User: The target is a TrmH family RNA methyltransferase from Turicimonas muris.

Target sequence: MSQLHASSIKHYEFSQSVFNKVCPVEESAGILCLIRIPSEPEIPQDSDWVFLDDVQDPGNVGTIARSSLASDVSNLAVSKNSAYPWSPKVLRAGMGAHFRMRIFTSLFLEDIKEQTKNVCLVADARGGQSLFNSLWGENGQRTIWVFGNEGQGVSEDTLKLSDKRLIIPLNPAVESLNVAMAATVCLFEQKRRREA

Starting nanobody, numbered sequentially: QVQLQESGGGLVQAGGSLRLSCAASGSTFGIEIMGWYRQAPGKQRELVAHSSNIGSTKYADSVKGRFTISRDNAKNTVYLQMNSLKPEDTAVYYCNAHKYFFSGDTADYWGQGTQVTVSS

The two are predicted to dock like this:
Amino acid sequence: MSQLHASSIKHYEFSQSVFNKVCPVEESAGILCLIRIPSEPEIPQDSDWVFLDDVQDPGNVGTIARSSLASDVSNLAVSKNSAYPWSPKVLRAGMGAHFRMRIFTSLFLEDIKEQTKNVCLVADARGGQSLFNSLWGENGQRTIWVFGNEGQGVSEDTLKLSDKRLIIPLNPAVESLNVAMAATVCLFEQKRRREA
Amino acid sequence: QVQLQESGGGLVQAGGSLRLSCAASGSTFGIEIMGWYRQAPGKQRELVAHSSNIGSTKYADSVKGRFTISRDNAKNTVYLQMNSLKPEDTAVYYCNAHKYFFSGDTADYWGQGTQVTVSS
Repeated sequence: MSQLHASSIKHYEFSQSVFNKVCPVEESAGILCLIRIPSEPEIPQDSDWVFLDDVQDPGNVGTIARSSLASDVSNLAVSKNSAYPWSPKVLRAGMGAHFRMRIFTSLFLEDIKEQTKNVCLVADARGGQSLFNSLWGENGQRTIWVFGNEGQGVSEDTLKLSDKRLIIPLNPAVESLNVAMAATVCLFEQKRRREA
Repeated sequence: QVQLQESGGGLVQAGGSLRLSCAASGSTFGIEIMGWYRQAPGKQRELVAHSSNIGSTKYADSVKGRFTISRDNAKNTVYLQMNSLKPEDTAVYYCNAHKYFFSGDTADYWGQGTQVTVSS
């Protein structure tokens, strides 16, 4: 404790019972740290992106982050109405993927399109060309995959920016997939095509 | 617990310019996006422009090329430079701040509005 008292680092001392109430784990070393969320990185060139348009469920955001990283897409941007990627629920659902990704909460899709010149691919269950049977991402062209709100889909403003709308063909008895499942299918179809 | 203080509205002739300012105070940690909306009588409130804390911007089509949003992060202040004003720009302009919370929740805060009137 003397080293902490000599530093400018703010700290608090709690009784064991108070510490157990505020601690996020049942058994701990008796120390909790508050750390800064990483600064937003510079916009990378020559890489693929996922943009989430109003994806509100933290589980879906975290799962999409994990699927993005697993499919070699390490840039994730979210709209202002999406679940906050650095929240505990999203971090838990992402299973640590966030710390190996570039996460953007302050970029608009317009900026990503303008700066990267990537092809903007919107996955929307309401219409589009078949994911499996249409031409997109040819010759290693870099992509921005856009996924939308769980109930409403992608916003009108976001659709205006699309270069191509894609749909996952489904058994007609099923109206749509969960957005995280749809994202995973799209991202791994891209990975499959690039490895073929 | 975020207060937004707007200034710079008023009456101007068509073709003129105005500069709006909005300063955020109070619990400002977590405010990443600030911007301007407007509402004309009998119409719905519409986005005019957003600015993020890293300088990303978005404009409504109706103002693109005429309006410029800018931001001073140290002062938590956003500005809207409105050039080539038209009578159609007449509205109450509202400042908006979008805040992220550690819980994963978000909130929007609104200013009281400032009147902009463009006469022909």

Expert: Every structure and binding effect here, however plausible, is computed rather than measured.

User: The starting binder is the reference, and it has no reliable pose to give its CDR2 residue Asn53 any contacts. Is the N53E mutant going to bind worse?

Expert: Yes, it is predicted to. The pose stays uncertain with glutamate, so no contact explains why.

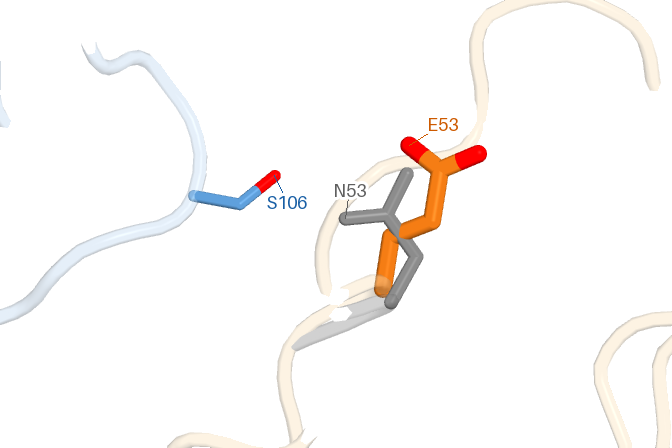
N53E near target Ser106, with the old side chain gray, the new one orange and the target's residues blue. In every panel, a dashed line is a polar contact in that particular model; only those that persist from model to model count as bonds in the text.

User: How is binding affected by H50I in CDR2 with H98R, F101D and G104H in CDR3, all without known partners?

Expert: Negatively, in the prediction. The mutant finds no clear pose, and no one substitution can be blamed.

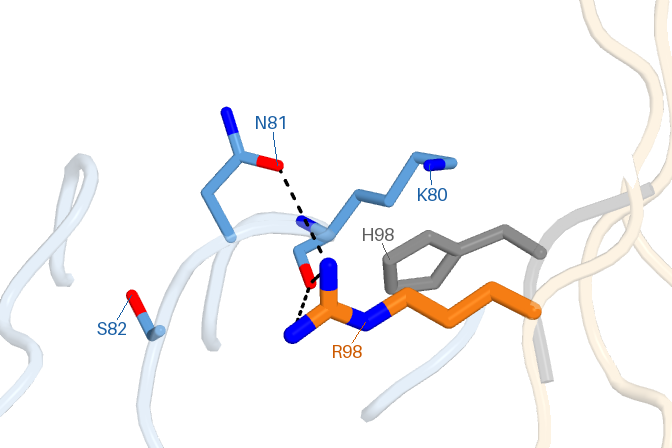
H98R with target Lys80, Asn81 and Ser82.

User: Ser52 in CDR2 and Ser103 in CDR3 also lack defined contacts. Does S52L with S103N weaken or strengthen the grip?

Expert: It is expected to weaken it. Both side chains grow, but their placement remains unresolved.

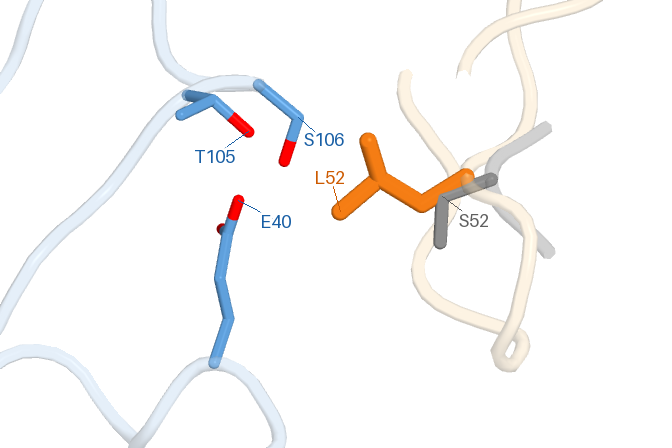
S52L near target Glu40, Thr105 and Ser106, with the old binder laid onto the new pose.

User: Would S52R alone, at that same unplaced serine, tighten or loosen the grip?

Expert: Loosen it, as modelled. The long, charged arginine brings no dependable pose either.

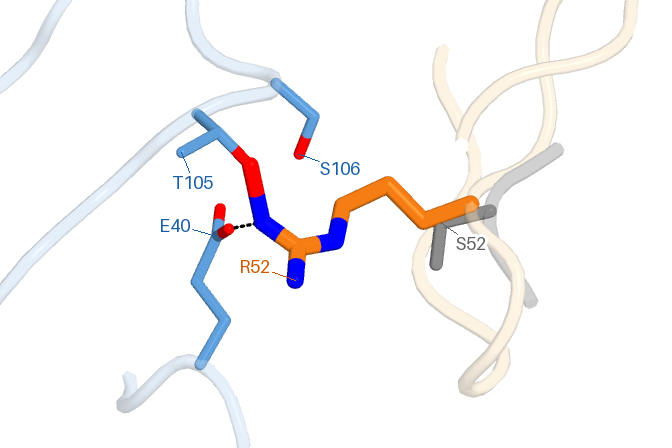
S52R near target Glu40, Thr105 and Ser106, with the old binder laid onto the new pose.

User: Is S56Q, at another CDR2 serine with no established partner, a gain or a loss?

Expert: A predicted loss. Glutamine reaches farther, but without a trustworthy pose the cause is unclear.

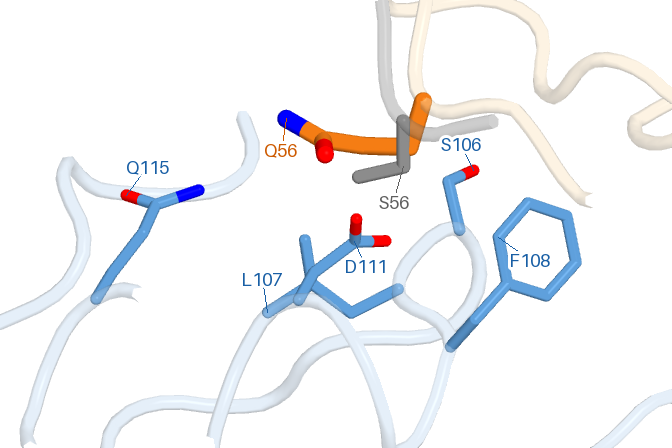
S56Q with target Leu107, Phe108 and Asp111.

User: Will S52G, S56D, H98A and S103T together, again at residues with unknown contacts, bind worse?

Expert: Yes, by the computation. The binder still does not settle, so the starting design remains the reference.

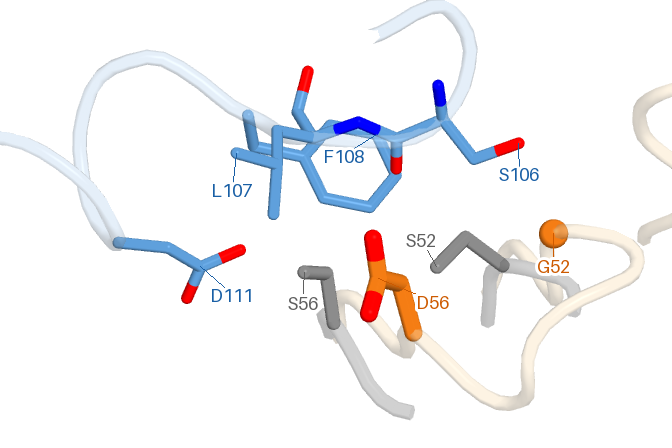
S56D and S52G with target Ser106, Phe108 and Asp111.

User: Tyr100 in CDR3 has no assigned contacts so far. What does Y100D do to binding?

Expert: It lowers predicted binding. A small acid replaces a broad ring, though the uncertain pose cannot show whether that matters.

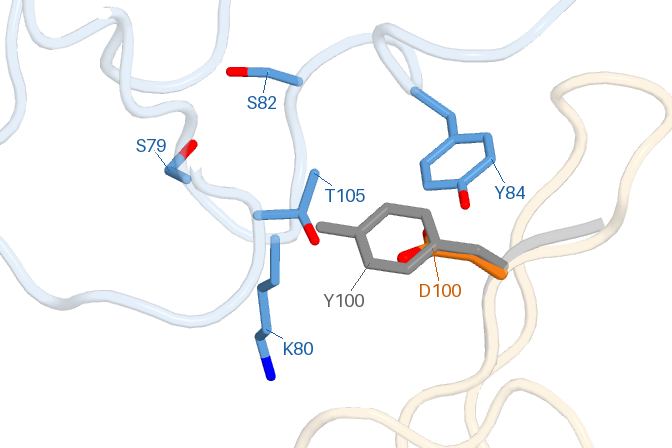
Y100D with target Ser82, Tyr84 and Thr105.

User: Does H98F, at the equally unplaced CDR3 histidine, weaken or strengthen the hold?

Expert: It strengthens the modelled hold, and this mutant becomes the reference. A credible pose appears, with Phe98 against target loop residues Lys80 and Asn81. A nonpolar ring probably suits the hydrocarbon stem of that lysine better than polar histidine does.

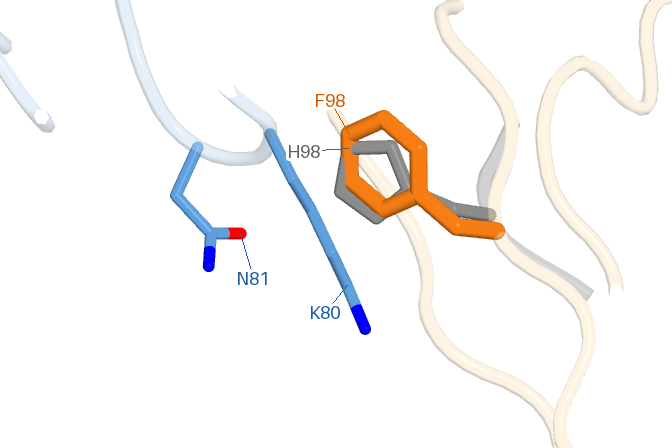
H98F with target Lys80 and Asn81.

User: Binder Ser56 now rests on target Phe108 and hydrogen-bonds to Asp111. Would S56H tighten or loosen things?

Expert: Loosen them, the prediction says. His56 keeps both interactions and adds packing against target Leu107 and Asp111, but binder Tyr100 loses its hydrogen bond to the backbone of target Ser82. The bulkier side chain may shift the whole binder, at a cost elsewhere.

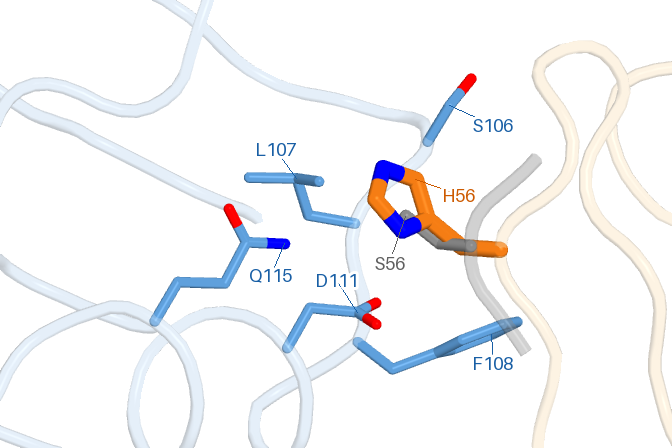
S56H with target Leu107, Phe108 and Asp111.

User: Besides that backbone bond, Tyr100 lies against target Tyr84 and Thr105, while Phe29 in CDR1 makes no lasting contact. Is F29S with Y100R a gain or a loss?

Expert: Seemingly a gain in computed binding, and both carry forward. Ser29 makes no steady contact either, and Arg100 keeps only Tyr84. Binder Ile54 picks up target Glu40, but binder Glu32 and Asn96 lose hydrogen bonds to target Thr105 and Lys80, and Phe98 leaves Asn81. These contacts do not explain the improvement.

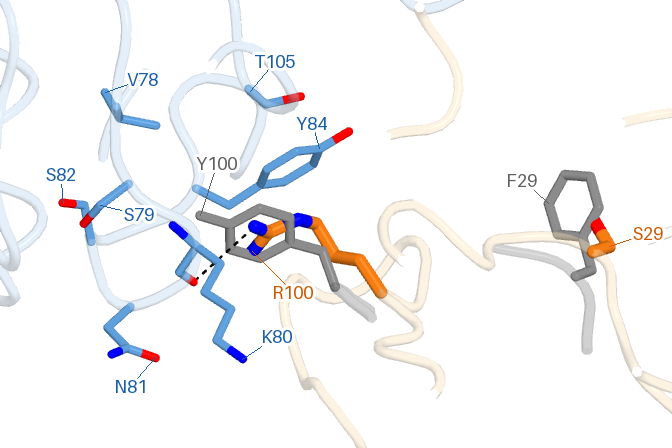
Y100R and F29S with target Ser82, Tyr84 and Thr105.

User: In CDR2, His50 and Lys58 both lean on target Phe108. Lys58 also lies along target Glu110 and forms salt bridges with it and Asp157. Will H50Y with K58E bind worse?

Expert: Yes, worse in the model. Both retain Phe108, Tyr50 adds packing and a hydrogen bond to target Lys80, and binder Lys64 pairs with Glu110. However, Glu58 forfeits the lysine's salt bridges and puts negative charge near Asp157. That reversal beside an acidic patch is a plausible cause, though it is not isolated.

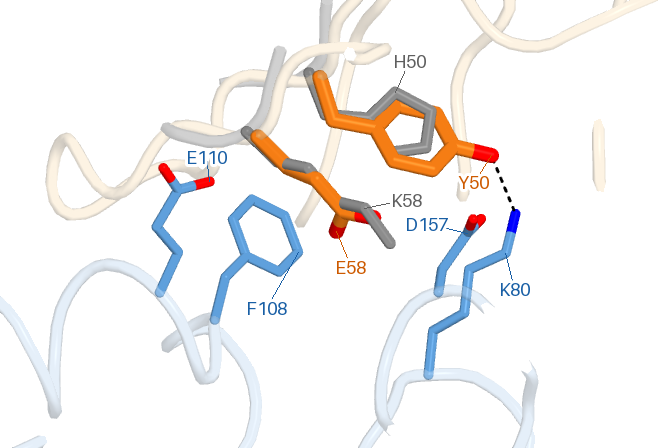
K58E and H50Y with target Lys80, Phe108, Glu110 and Asp157.

User: Ile33 in CDR1 sits against target Lys80 and Phe108. In CDR2, Asn53 hydrogen-bonds to target Ser106, Gly55 grazes Asp111, and Thr57 makes a backbone hydrogen bond to Asp111. How do I33M, N53S, G55N and T57Y together affect binding?

Expert: Unfavorably, as computed. Met33 adds target Ser106 to its contacts, and Asn55 still just grazes Asp111. Ser53 and Tyr57 only brush the target, their hydrogen bonds gone, and binder Ser52 comes off Phe108. CDR2 seems less well seated.

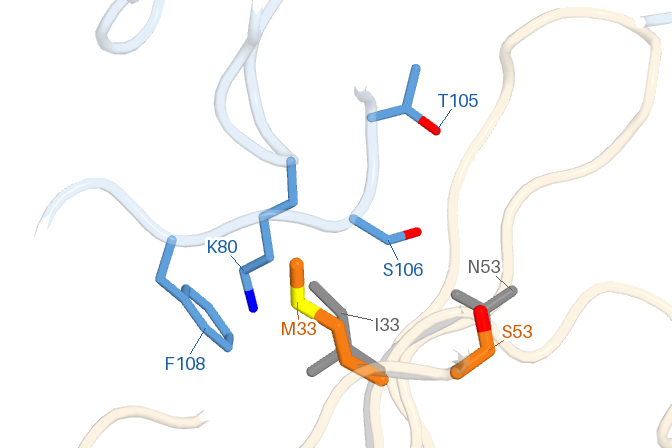
I33M and N53S with target Lys80, Ser106 and Phe108.

User: The reference keeps those bonds at Asn53 and Thr57, with Arg100 on target Tyr84 and CDR3's Thr106 lacking a steady partner. Do N53D, T57R, R100Y and T106S together weaken or strengthen the grip?

Expert: They are predicted to strengthen it, giving a new reference. Asp53 and Arg57 preserve the bonds, and binder Ser106 skims target Asn81. Tyr100 stays on Tyr84 and regains the Ser82 backbone. Binder Glu32 and Asn96 recover their bonds to target Thr105 and Lys80, although Lys58 loses Asp157. The restored hydrogen bonds may be responsible, but no single substitution can take the credit.

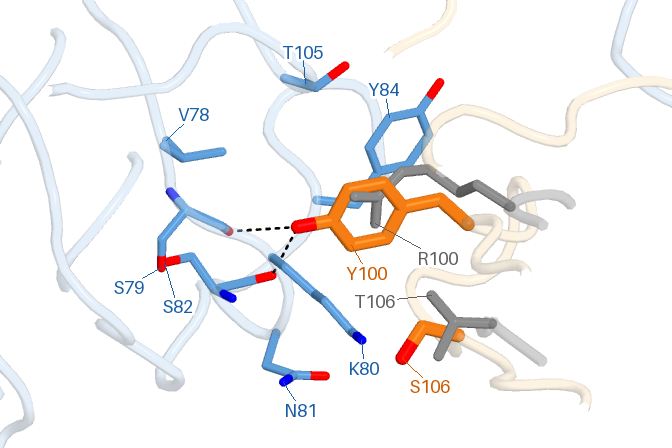
R100Y and T106S with target Asn81, Ser82 and Tyr84.

User: Phe101 in CDR3 only brushes target Tyr84. Would F101S tighten or loosen the hold?

Expert: Loosen it, according to the model. Ser101 brushes the same residue, so the contacts offer no reason. The ring might help shape CDR3.

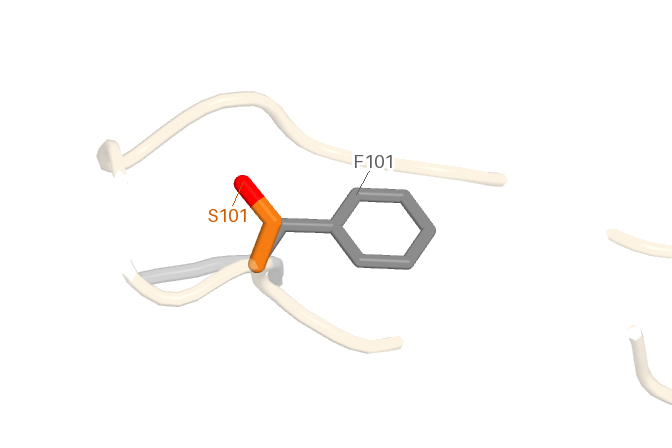
F101S, with no target residue close enough to be drawn.

User: Binder Ser52 now nestles against target Ser106 and Phe108, hydrogen-bonding to the Ser106 backbone. Is S52R a gain or a loss in this setting?

Expert: A large predicted loss, and the pose is no longer reliable. Serine apparently fills a tight space while bonding to the target's main chain. Leucine and arginine would crowd it and glycine lacks the hydroxyl, which fits the earlier mutants, though their poses were uncertain.

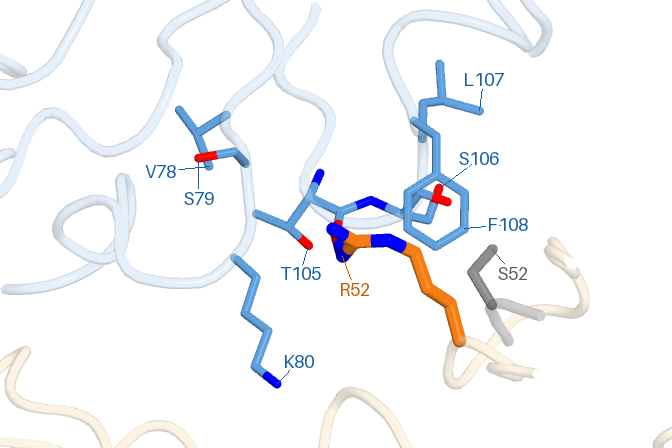
S52R with target Ser106, Leu107 and Phe108.

User: Glu32 in CDR1 bonds to target Thr105 but sits near the like-charged Glu40. Arg57 has its backbone bond to target Asp111, Tyr100 holds Ser82 and Tyr84, and Phe102 in CDR3 grazes Pro88. Will E32W, R57Y, Y100F and F102V together bind worse?

Expert: Yes, far worse in the prediction, with no dependable pose left. Phe100 lacks tyrosine's hydroxyl and Trp32 swaps a carboxylate for bulk, so lost hydrogen bonds could contribute, but the effects cannot be separated.

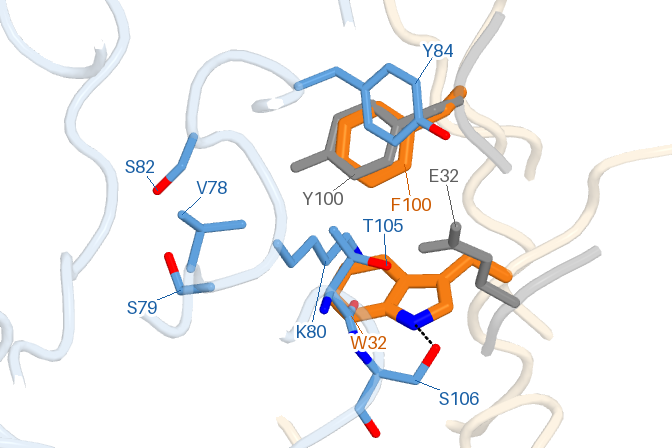
Y100F and E32W with target Ser82, Tyr84 and Thr105.

User: Glu32, Arg57 and Tyr100 keep those contacts in the reference, and Ile54 in CDR2 lies against target Glu40, Ser106 and Leu107. How is binding affected by E32N, I54S, R57T and Y100R?

Expert: It is expected to suffer. Asn32 bonds to target Ser106 instead, Ser54 to its backbone, and Arg100 to the Thr105 backbone while staying on Tyr84. Yet Ile54's packing disappears, as do the bonds from position 57 to Asp111, 100 to Ser82 and Asn96 to Lys80. Thr57 and Arg100 both served in an earlier reference, so the changes at 32 and 54, or the combination, may be the cause.

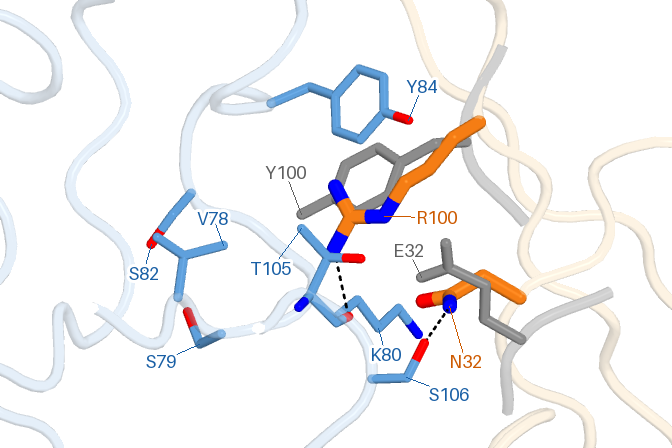
Y100R and E32N with target Tyr84, Thr105 and Ser106.

User: Lys99 in CDR3 has no persistent target contact. Does K99R weaken or strengthen the grip?

Expert: It strengthens the computed grip and is kept. Arg99 has no steady partner either, and binder Ile54 loses its contact with target Glu40, so any benefit is presumably indirect.

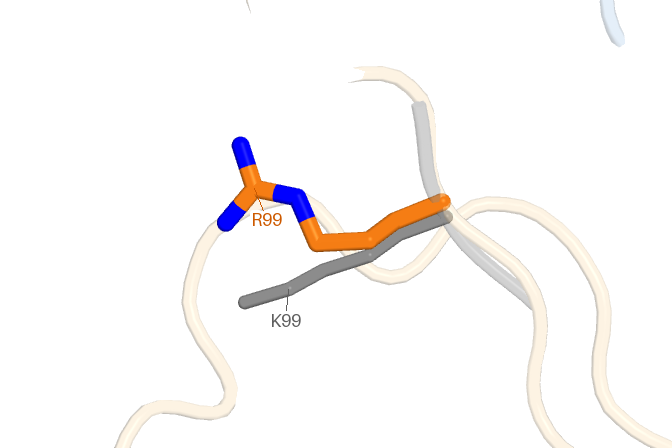
K99R, with no target residue close enough to be drawn.

User: Which design comes out best overall?

Expert: That mutant, which carries F29S, N53D, T57R, H98F, K99R and T106S. It has a confidently modelled interface and is predicted to bind far better than the start.

Final sequence: QVQLQESGGGLVQAGGSLRLSCAASGSTSGIEIMGWYRQAPGKQRELVAHSSDIGSRKYADSVKGRFTISRDNAKNTVYLQMNSLKPEDTAVYYCNAFRYFFSGDSADYWGQGTQVTVSS

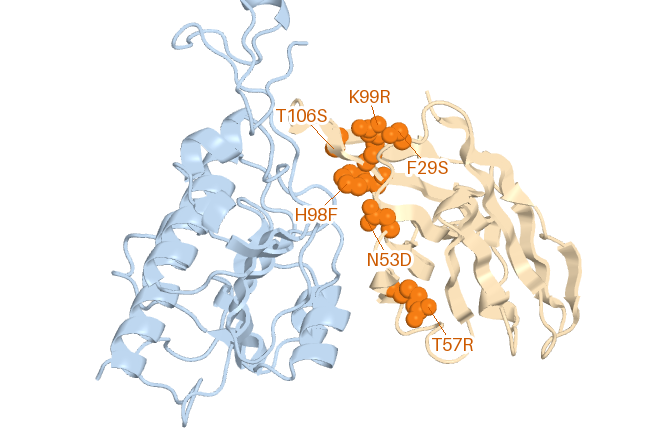
The final complex, with the target pale blue, the binder pale orange and side chains that differ from the start as orange spheres.

User: What does this target want from a binder?

Expert: The predictions favor gripping two of its loops. At the first, binder Phe98 supplies a nonpolar ring against target Lys80 and Asn81, while binder Tyr37, Asn96 and Asp108 meet the lysine's charged tip. Binder Tyr100 packs against target Tyr84 and Thr105 and bonds to the Ser79 and Ser82 backbones, although arginine was tolerated there. Nearby, binder Phe102 covers target Ile37.

At the second loop, binder Ile33, His50 and Lys58 gather around target Phe108, with small hydroxyl side chains at 52 and 56 and hydrophobic Ile54 against Leu107. Binder Glu32 and Asp53 hydrogen-bond to target Thr105 and Ser106. Just beyond, binder Ser56 and the backbone at 57 engage target Asp111, positive Lys58 lies along Glu110, and framework Asp61 pairs with Lys160.

The predictions argue most clearly against bulk at binder position 52, and also against enlarging Ser56 or trading Phe101 for serine. An acid at 58 and tyrosine at 57 look unfavorable too, though both appear only alongside other substitutions.